# A minibinder against a bacterial VapC family toxin

A glutamine on one helix of the target stands out in the starting model, where it hydrogen-bonds to the binder's backbone and to an arginine side chain. The target is a VapC family toxin from a bacterial type II toxin-antitoxin system, and the binder has 77 residues. All structures and outcomes here are computed, and no affinity is measured.

Target sequence: MKQQNGKEYKYLLDSSAFFALFEDEAGAATVQELLAKAQKGDIIIFSSFVSYTEVFYVTYQEEGEEEAQRRVNLMKRLTIKRVDSSEELGLIAGKLKATEKISFADAWVAATAIMLDAILVHKDPEFEALEDELEMLKLPYKKS

Starting binder: MKIKEEDLFEAGITEEEIELMKKEKILTESSLGAESGNAIVLIELRLENKKEAQEEGKEDSQELIEAYEKALKFLKQ

In silico complex, binder last:
Amino acid sequence: MKQQNGKEYKYLLDSSAFFALFEDEAGAATVQELLAKAQKGDIIIFSSFVSYTEVFYVTYQEEGEEEAQRRVNLMKRLTIKRVDSSEELGLIAGKLKATEKISFADAWVAATAIMLDAILVHKDPEFEALEDELEMLKLPYKKS
Amino acid sequence: MKIKEEDLFEAGITEEEIELMKKEKILTESSLGAESGNAIVLIELRLENKKEAQEEGKEDSQELIEAYEKALKFLKQ
Repeated sequence: MKQQNGKEYKYLLDSSAFFALFEDEAGAATVQELLAKAQKGDIIIFSSFVSYTEVFYVTYQEEGEEEAQRRVNLMKRLTIKRVDSSEELGLIAGKLKATEKISFADAWVAATAIMLDAILVHKDPEFEALEDELEMLKLPYKKS
Repeated sequence: MKIKEEDLFEAGITEEEIELMKKEKILTESSLGAESGNAIVLIELRLENKKEAQEEGKEDSQELIEAYEKALKFLKQ
């Protein structure tokens, strides 16, 4: 099964991947398998600090503060390495925001994946403009 | 603790219950033999979702709910 010579040791989960997991959407099984491999020590999973904020505020708006906090607490329990801001990272994100048509949050996520040379896991079409700059694992875009 | 099928059997989780968890991608080739932390989080998440859906009459998942509850009790001890 592992006949590929690529080095897929590092993954970065976008907020859309977390929502696929939480909502049991298409792609949830892929995220679950990545988490299992991370727990086994076969890969490293990262997440940007902005994804915690996005999960919190989106869930807050839809389900209220208690559920928002619960989801953030679940994220903290997973075998994921959080990447916080730095000046260097912020300038990479700023350059992406200035040159690409992406949201501020997505610019931070993409910058983190670029800095870490990690595979970006997402189901957000906005990231497709960056396919020449970083590797991606695209989760299925659910149309129903 | 590391997740092993033999330990699940000894804890009283039936073969049928284990197969249900495999269908749900909780127990996979990658998760068996790994530490249980992520599996516990995933089971808690799925258990909540299944209980809510069943309470609302949208599905009947009682076997899976019981499997998840047994697994959580064992893995969290």

The glutamine is target Gln32. The binder meets the site with helix 2, helix 3 and the loop between them. Every substitution is made in the binder, and each mutant is built on the running best, initially the starting design.

## The loop and helix 3

The first mutant combines Leu32 to Pro, Ala34 to Val and Glu35 to Ile in the loop. Leu32 grazes target Lys40, Ala34 rests on target Gln39 and Lys40, and Glu35 lies against that glutamine. Set against the running best, its predicted binding is far inferior. No reliable complex emerges. Proline and β-branched residues restrict the backbone and may distort the loop, but their effects are not separated.

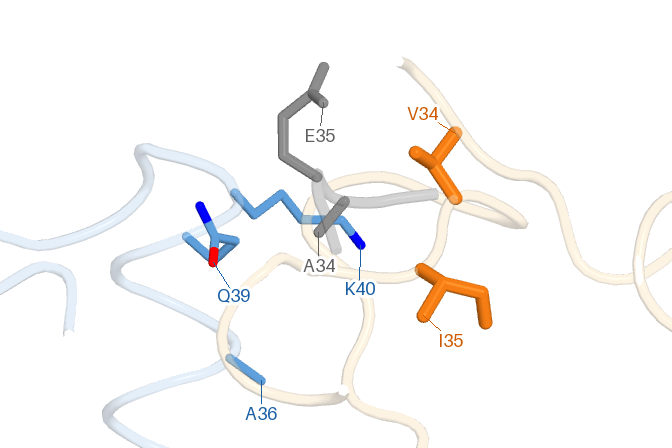
Ala34 to Val and Glu35 to Ile, overlaid on the earlier pose near target Ala36, Gln39 and Lys40, with old side chains gray, new ones orange and target residues blue. Dashes in these pictures mark polar contacts in a single prediction; a bond that most other predictions lack is treated as absent in the text.

Glu44 to Ala alters a helix 3 residue that forms a salt bridge with target Arg77. The result is a much worse predicted binder. Alanine touches target Leu74 but cannot pair with the arginine, and binder Thr28 and Ser30 lose their hydrogen bonds to target Glu33. The salt bridge probably helps position the whole binder.

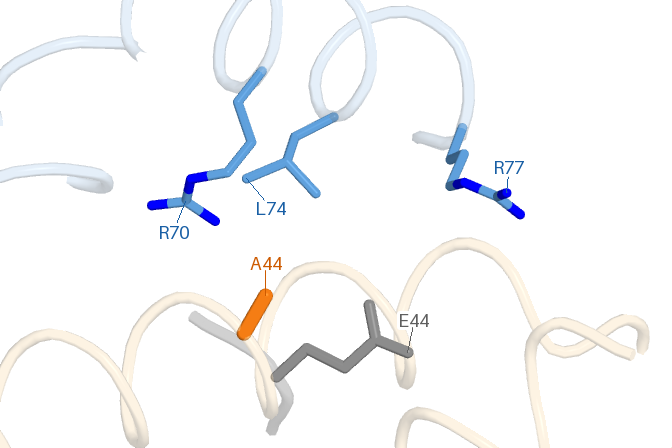
Glu44 to Ala, with target Arg70, Leu74 and Arg77.

Arg46 to Phe replaces a helix 3 side chain that pairs with target Asp24 and hydrogen-bonds to target Gln32 and the backbone of target Leu21. This mutant is expected to lose much of its affinity. It has no dependable pose, plausibly because a phenyl ring offers neither the charge nor the hydrogen-bond donors these partners need.

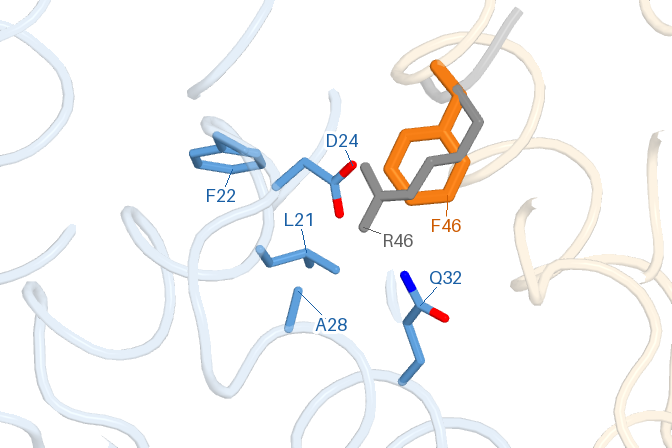
Arg46 to Phe, with target Leu21, Phe22, Asp24, Ala28 and Gln32.

Leu45 to Ile reshapes a helix 3 residue lying against target Leu21 and Phe22. It merits attention because it improves predicted binding, and it is carried forward. Isoleucine keeps those partners and also reaches target Leu74, suggesting that its branching fits this hydrophobic patch better. Binder Asn38 packs more extensively, while binder Arg46 gives up its bond to the target backbone.

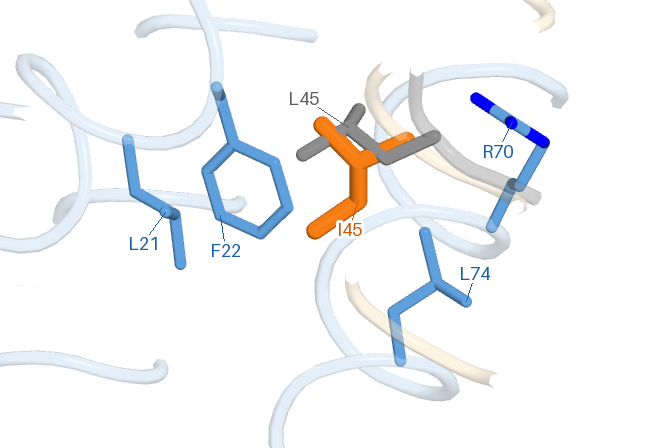
Leu45 to Ile, with target Leu21, Phe22, Arg70 and Leu74.

## Helix 3 and the surface around target Asp24

Asn49 to Leu removes a helix 3 amide that hydrogen-bonds to the backbone of target Phe22. Under this substitution, computed binding is essentially unaffected, and the running best stands. Leucine only skims target Leu21 through Asp24. The hydrogen bond appears to be dispensable.

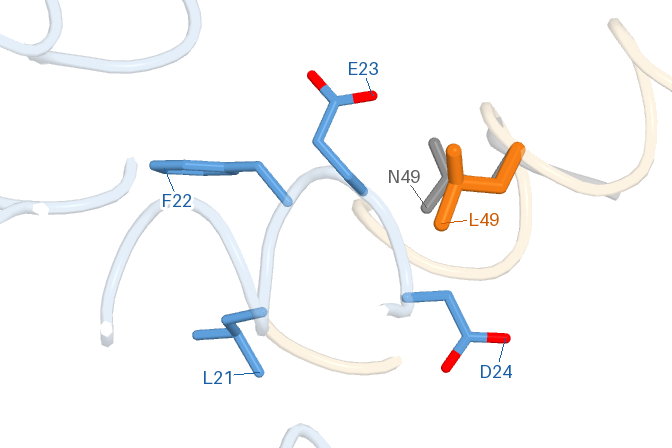
Asn49 to Leu, with target Leu21, Phe22, Glu23 and Asp24.

The next mutant carries Glu24 to His in helix 2, Glu35 to Gln and Arg46 to Asn. The original residues bond to target Gln32 through the backbone, rest on target Gln39, and link target Asp24 and Gln32, respectively. The predicted strength of binding shrinks sharply, and the model cannot place the binder with confidence. The short, neutral Asn46 is a likely contributor, although it is not tested alone.

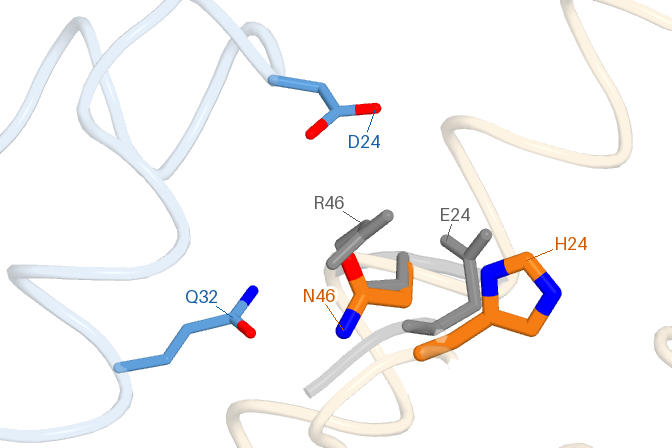
Arg46 to Asn and Glu24 to His, with target Asp24 and Gln32.

Ser31 to Ala, Glu35 to Asp and Arg46 to Met are made together. Ser31 brushes target Ala36, while Glu35 and Arg46 have the partners just described. Compared with the running best, modelled binding is far inferior, again without a settled pose. Methionine is long but uncharged, so the result fits a need for charge at binder position 46, though the loop substitutions may also contribute.

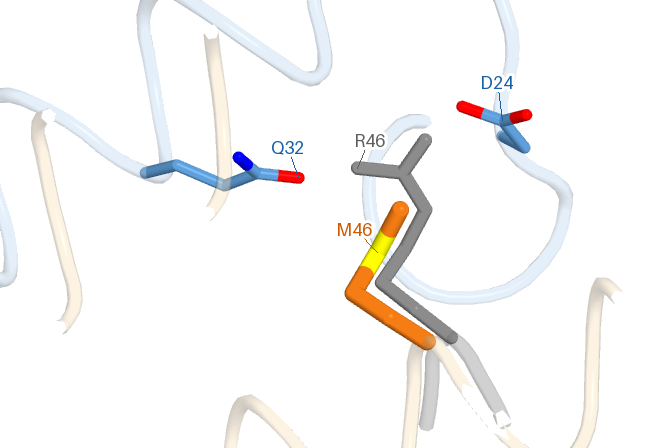
Arg46 to Met, overlaid on the earlier pose, with target Asp24 and Gln32.

Leu42 to Ile changes a helix 3 residue packed against target Leu21 and Gln32. It yields a better predicted binder and joins Ile45 in the running best. The side chain keeps target Gln32 and exchanges target Leu21 for Leu35. With size and hydrophobicity unchanged, the gain probably comes from shape.

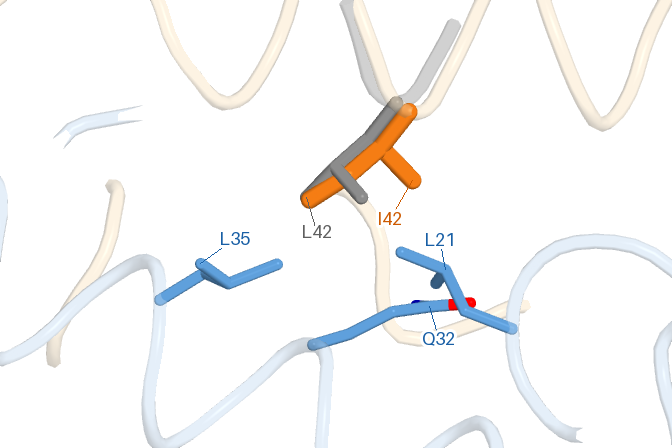
Leu42 to Ile, with target Leu21, Gln32 and Leu35.

Asn49 to Leu is now tested alongside both isoleucines, where the asparagine still bonds to the backbone of target Phe22. The mutant is expected to keep roughly the affinity of the running best and is not adopted. Leucine rests on target Glu23, perhaps offsetting the lost bond, and binder Glu24 sits close to the like-charged target Asp24.

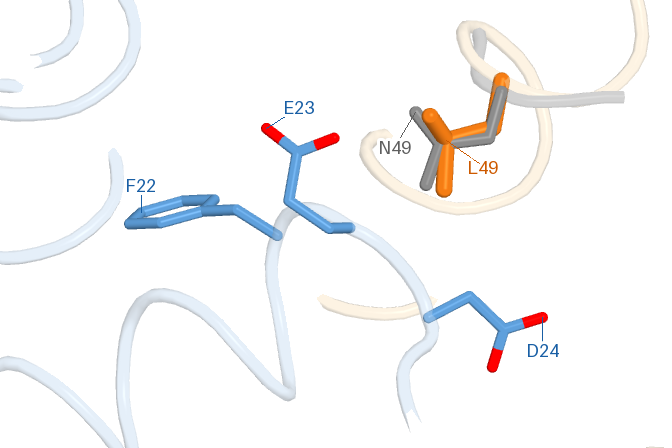
Asn49 to Leu, with target Phe22, Glu23 and Asp24.

## The loop and the surface around target Arg77

Ser30 to Trp in the loop is combined with Asn38 to Thr and Val41 to Glu in helix 3. Ser30 hydrogen-bonds to target Glu33 and touches target Ala36. Asn38 bonds to target Leu35, Gln39 and Thr79, and Val41 lies against target Leu74, Arg77 and Leu78. The combination impairs predicted binding. The pose shifts: Trp30 meets target Leu21, Gln32 and Leu35, while Thr38 hydrogen-bonds and Glu41 forms a salt bridge to target Arg77. These contacts apparently do not repay the loss of the Asn38 network, though no single substitution can be blamed.

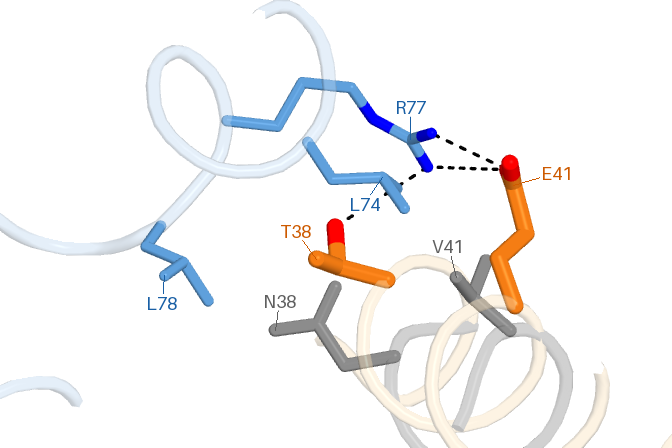
Asn38 to Thr and Val41 to Glu, with the old binder overlaid on the new pose, near target Leu74, Arg77 and Leu78.

Ser31 to Asp puts a charge at a loop position that only brushes target Ala36. Under this substitution, predicted binding is much worse. Aspartate makes marginal contact with target Gln32 and Ala36, binder Leu32 gains a backbone bond to target Lys40, and binder Ile42 loses target Leu35. These small changes do not readily explain so large a drop.

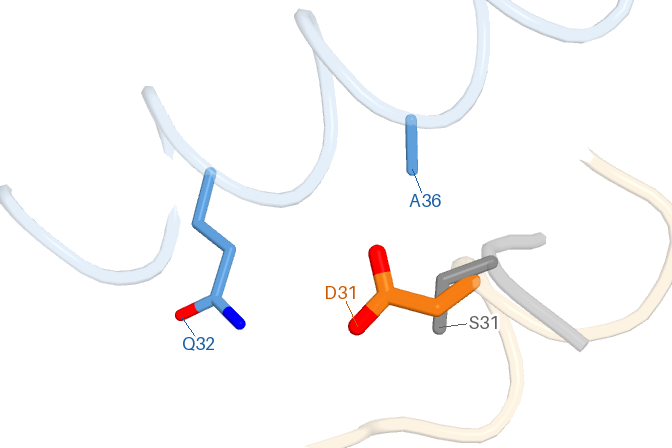
Ser31 to Asp, with target Gln32 and Ala36.

Glu48 to Asp shortens a helix 3 side chain that lies just within reach of target Arg70. The computed strength of binding persists at about the same level, and the running best is retained. Aspartate forms a salt bridge with that arginine, but an ion pair at the edge of an interface may add little because water competes for both charges.

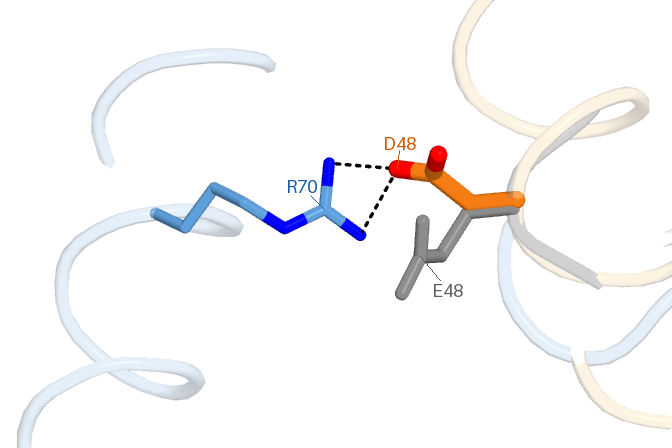
Glu48 to Asp, with target Arg70.

Leu32 to Glu alters a loop residue that now has no consistent contact with the target. Against the running best, the mutant's predicted binding is far inferior, with no trustworthy pose. Contacts do not explain this result; the leucine may support the shape of the binder's own loop.

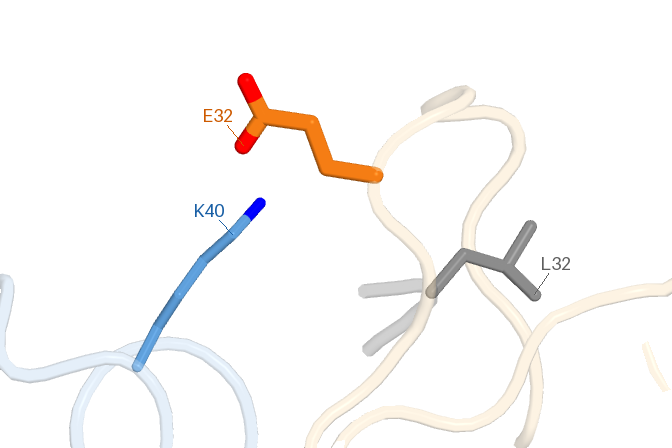
Leu32 to Glu, overlaid on the earlier pose, with target Lys40.

## The surface around target Phe22 and Gln32

Another mutant combines Ala34 to Gly, Ile45 to Val and Asn49 to Asp. Ala34 touches target Gln39 and Lys40, Ile45 covers target Leu21, Phe22 and Leu74, and Asn49 bonds to the backbone of target Phe22. Together they give a much worse predicted binder whose placement is uncertain. Glycine may loosen the loop, valine may underfill the hydrophobic patch, and aspartate may be repelled by target Glu23 and Asp24.

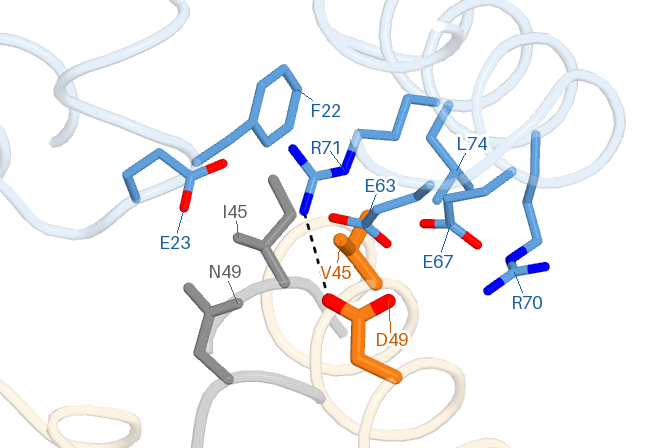
Ile45 to Val and Asn49 to Asp, with target residues including Phe22, Glu23, Arg70 and Leu74.

Glu17 to Gln and Lys25 to Gly are made together with Asn49 to Leu. Glu17, in helix 2, has no lasting target contact. Lys25, in the loop, touches target Ala29 and bonds to target Gln32 through its backbone, and Asn49 retains its bond to target Phe22. This mutant is expected to gain affinity, and all three substitutions are carried forward. Gly25 preserves the backbone bond, binder Glu24 regains its own to target Gln32, and Leu49 rests on target Asp24. Leu49 alone was neutral in earlier backgrounds, so the gain probably involves the other substitutions or the combination.

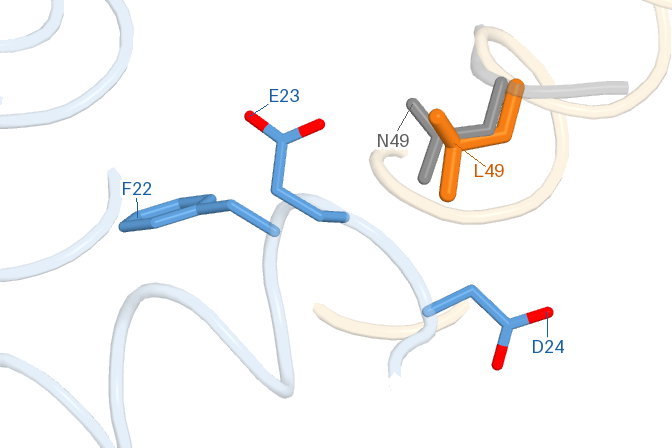
Asn49 to Leu, with target Phe22, Glu23 and Asp24.

Gly25 to Phe, Glu44 to Lys and Ile45 to Val affect, respectively, the backbone bond to target Gln32, the salt bridge with target Arg77 and the hydrophobic patch around target Phe22. The combination severely impairs predicted binding and leaves no convincing pose. Lysine would face a like charge, consistent with the need for an acid suggested by Ala44, but the other substitutions may share responsibility.

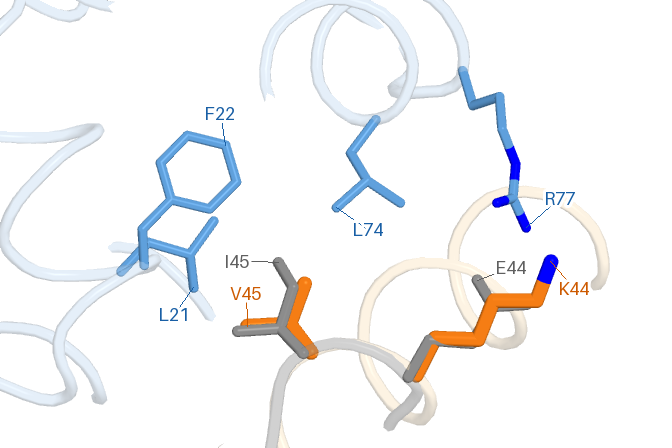
Ile45 to Val and Glu44 to Lys, overlaid on the earlier pose, with target Leu21, Phe22, Leu74 and Arg77.

## The loop at target Glu33

Ser30 to Asp replaces the loop serine that hydrogen-bonds to target Glu33 and touches target Ala36. Under this substitution, modelled binding is largely unaffected, and the serine stays. Aspartate forms a salt bridge with target Lys40 but also approaches the acidic target Glu33 and Asp42, so attraction and repulsion may cancel.

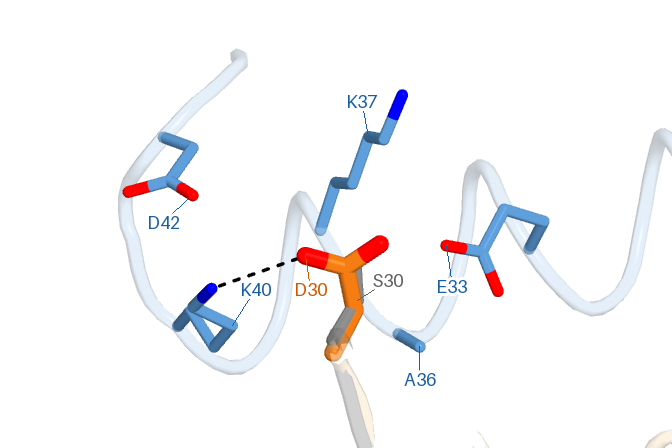
Ser30 to Asp, with target Glu33, Ala36, Lys37, Lys40 and Asp42.

Thr28 to Arg lengthens another loop residue that hydrogen-bonds to target Glu33. For this mutant, the predicted strength of binding shrinks greatly. Arginine forms a salt bridge with that glutamate, but the backbone bonds from binder Glu24 to target Gln32 and from binder Gly37 to target Gln39 disappear. The bulkier side chain probably displaces its neighbours.

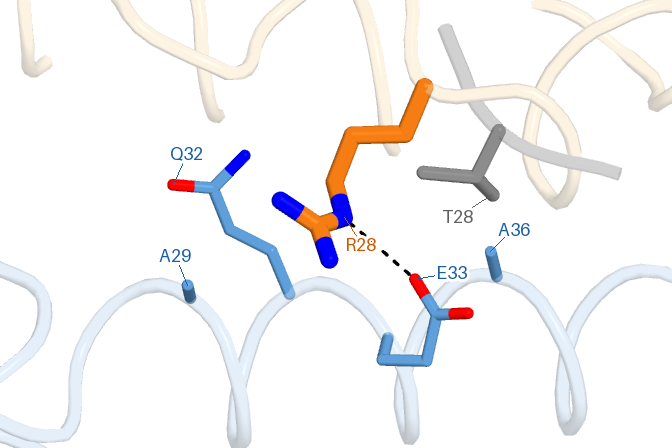
Thr28 to Arg, with target Ala29, Gln32, Glu33 and Ala36.

## What the target favors

The overall best design carries Glu17 to Gln, Lys25 to Gly, Leu42 to Ile, Leu45 to Ile and Asn49 to Leu. Its predicted binding is far better than that of the starting design, and its interface is modelled with confidence.

Best binder: MKIKEEDLFEAGITEEQIELMKKEGILTESSLGAESGNAIVIIEIRLELKKEAQEEGKEDSQELIEAYEKALKFLKQ

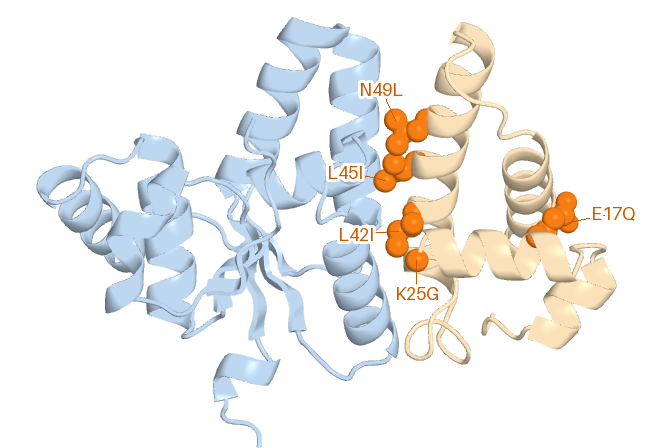
The final complex, with the target pale blue, the binder pale orange and the side chains that differ from the start as orange spheres.

The predictions favor a hydrophobic face on binder helix 3, with Ile42 against target Gln32 and Leu35, and Ile45 against target Leu21, Phe22 and Leu74. Isoleucine outperforms leucine at both positions. On either side, they favor an acidic Glu44 paired with target Arg77 and a basic Arg46 linking target Asp24 and Gln32. Binder Asn38 supplies hydrogen bonds and Val41 extends the hydrophobic face, although neither is tested alone.

In the loop, the predictions favor a compact, polar Thr28 facing target Glu33, with the backbone bonds to target Gln32 and Gln39 intact. Binder positions 30, 48 and 49 tolerate some variation. The changes to avoid are removing the charge at binder position 44 or 46, placing an acid at 31 or 32, and placing arginine at 28. No mutant that adds a salt bridge improves predicted binding, so the models favor refining side-chain shape while preserving the existing polar contacts.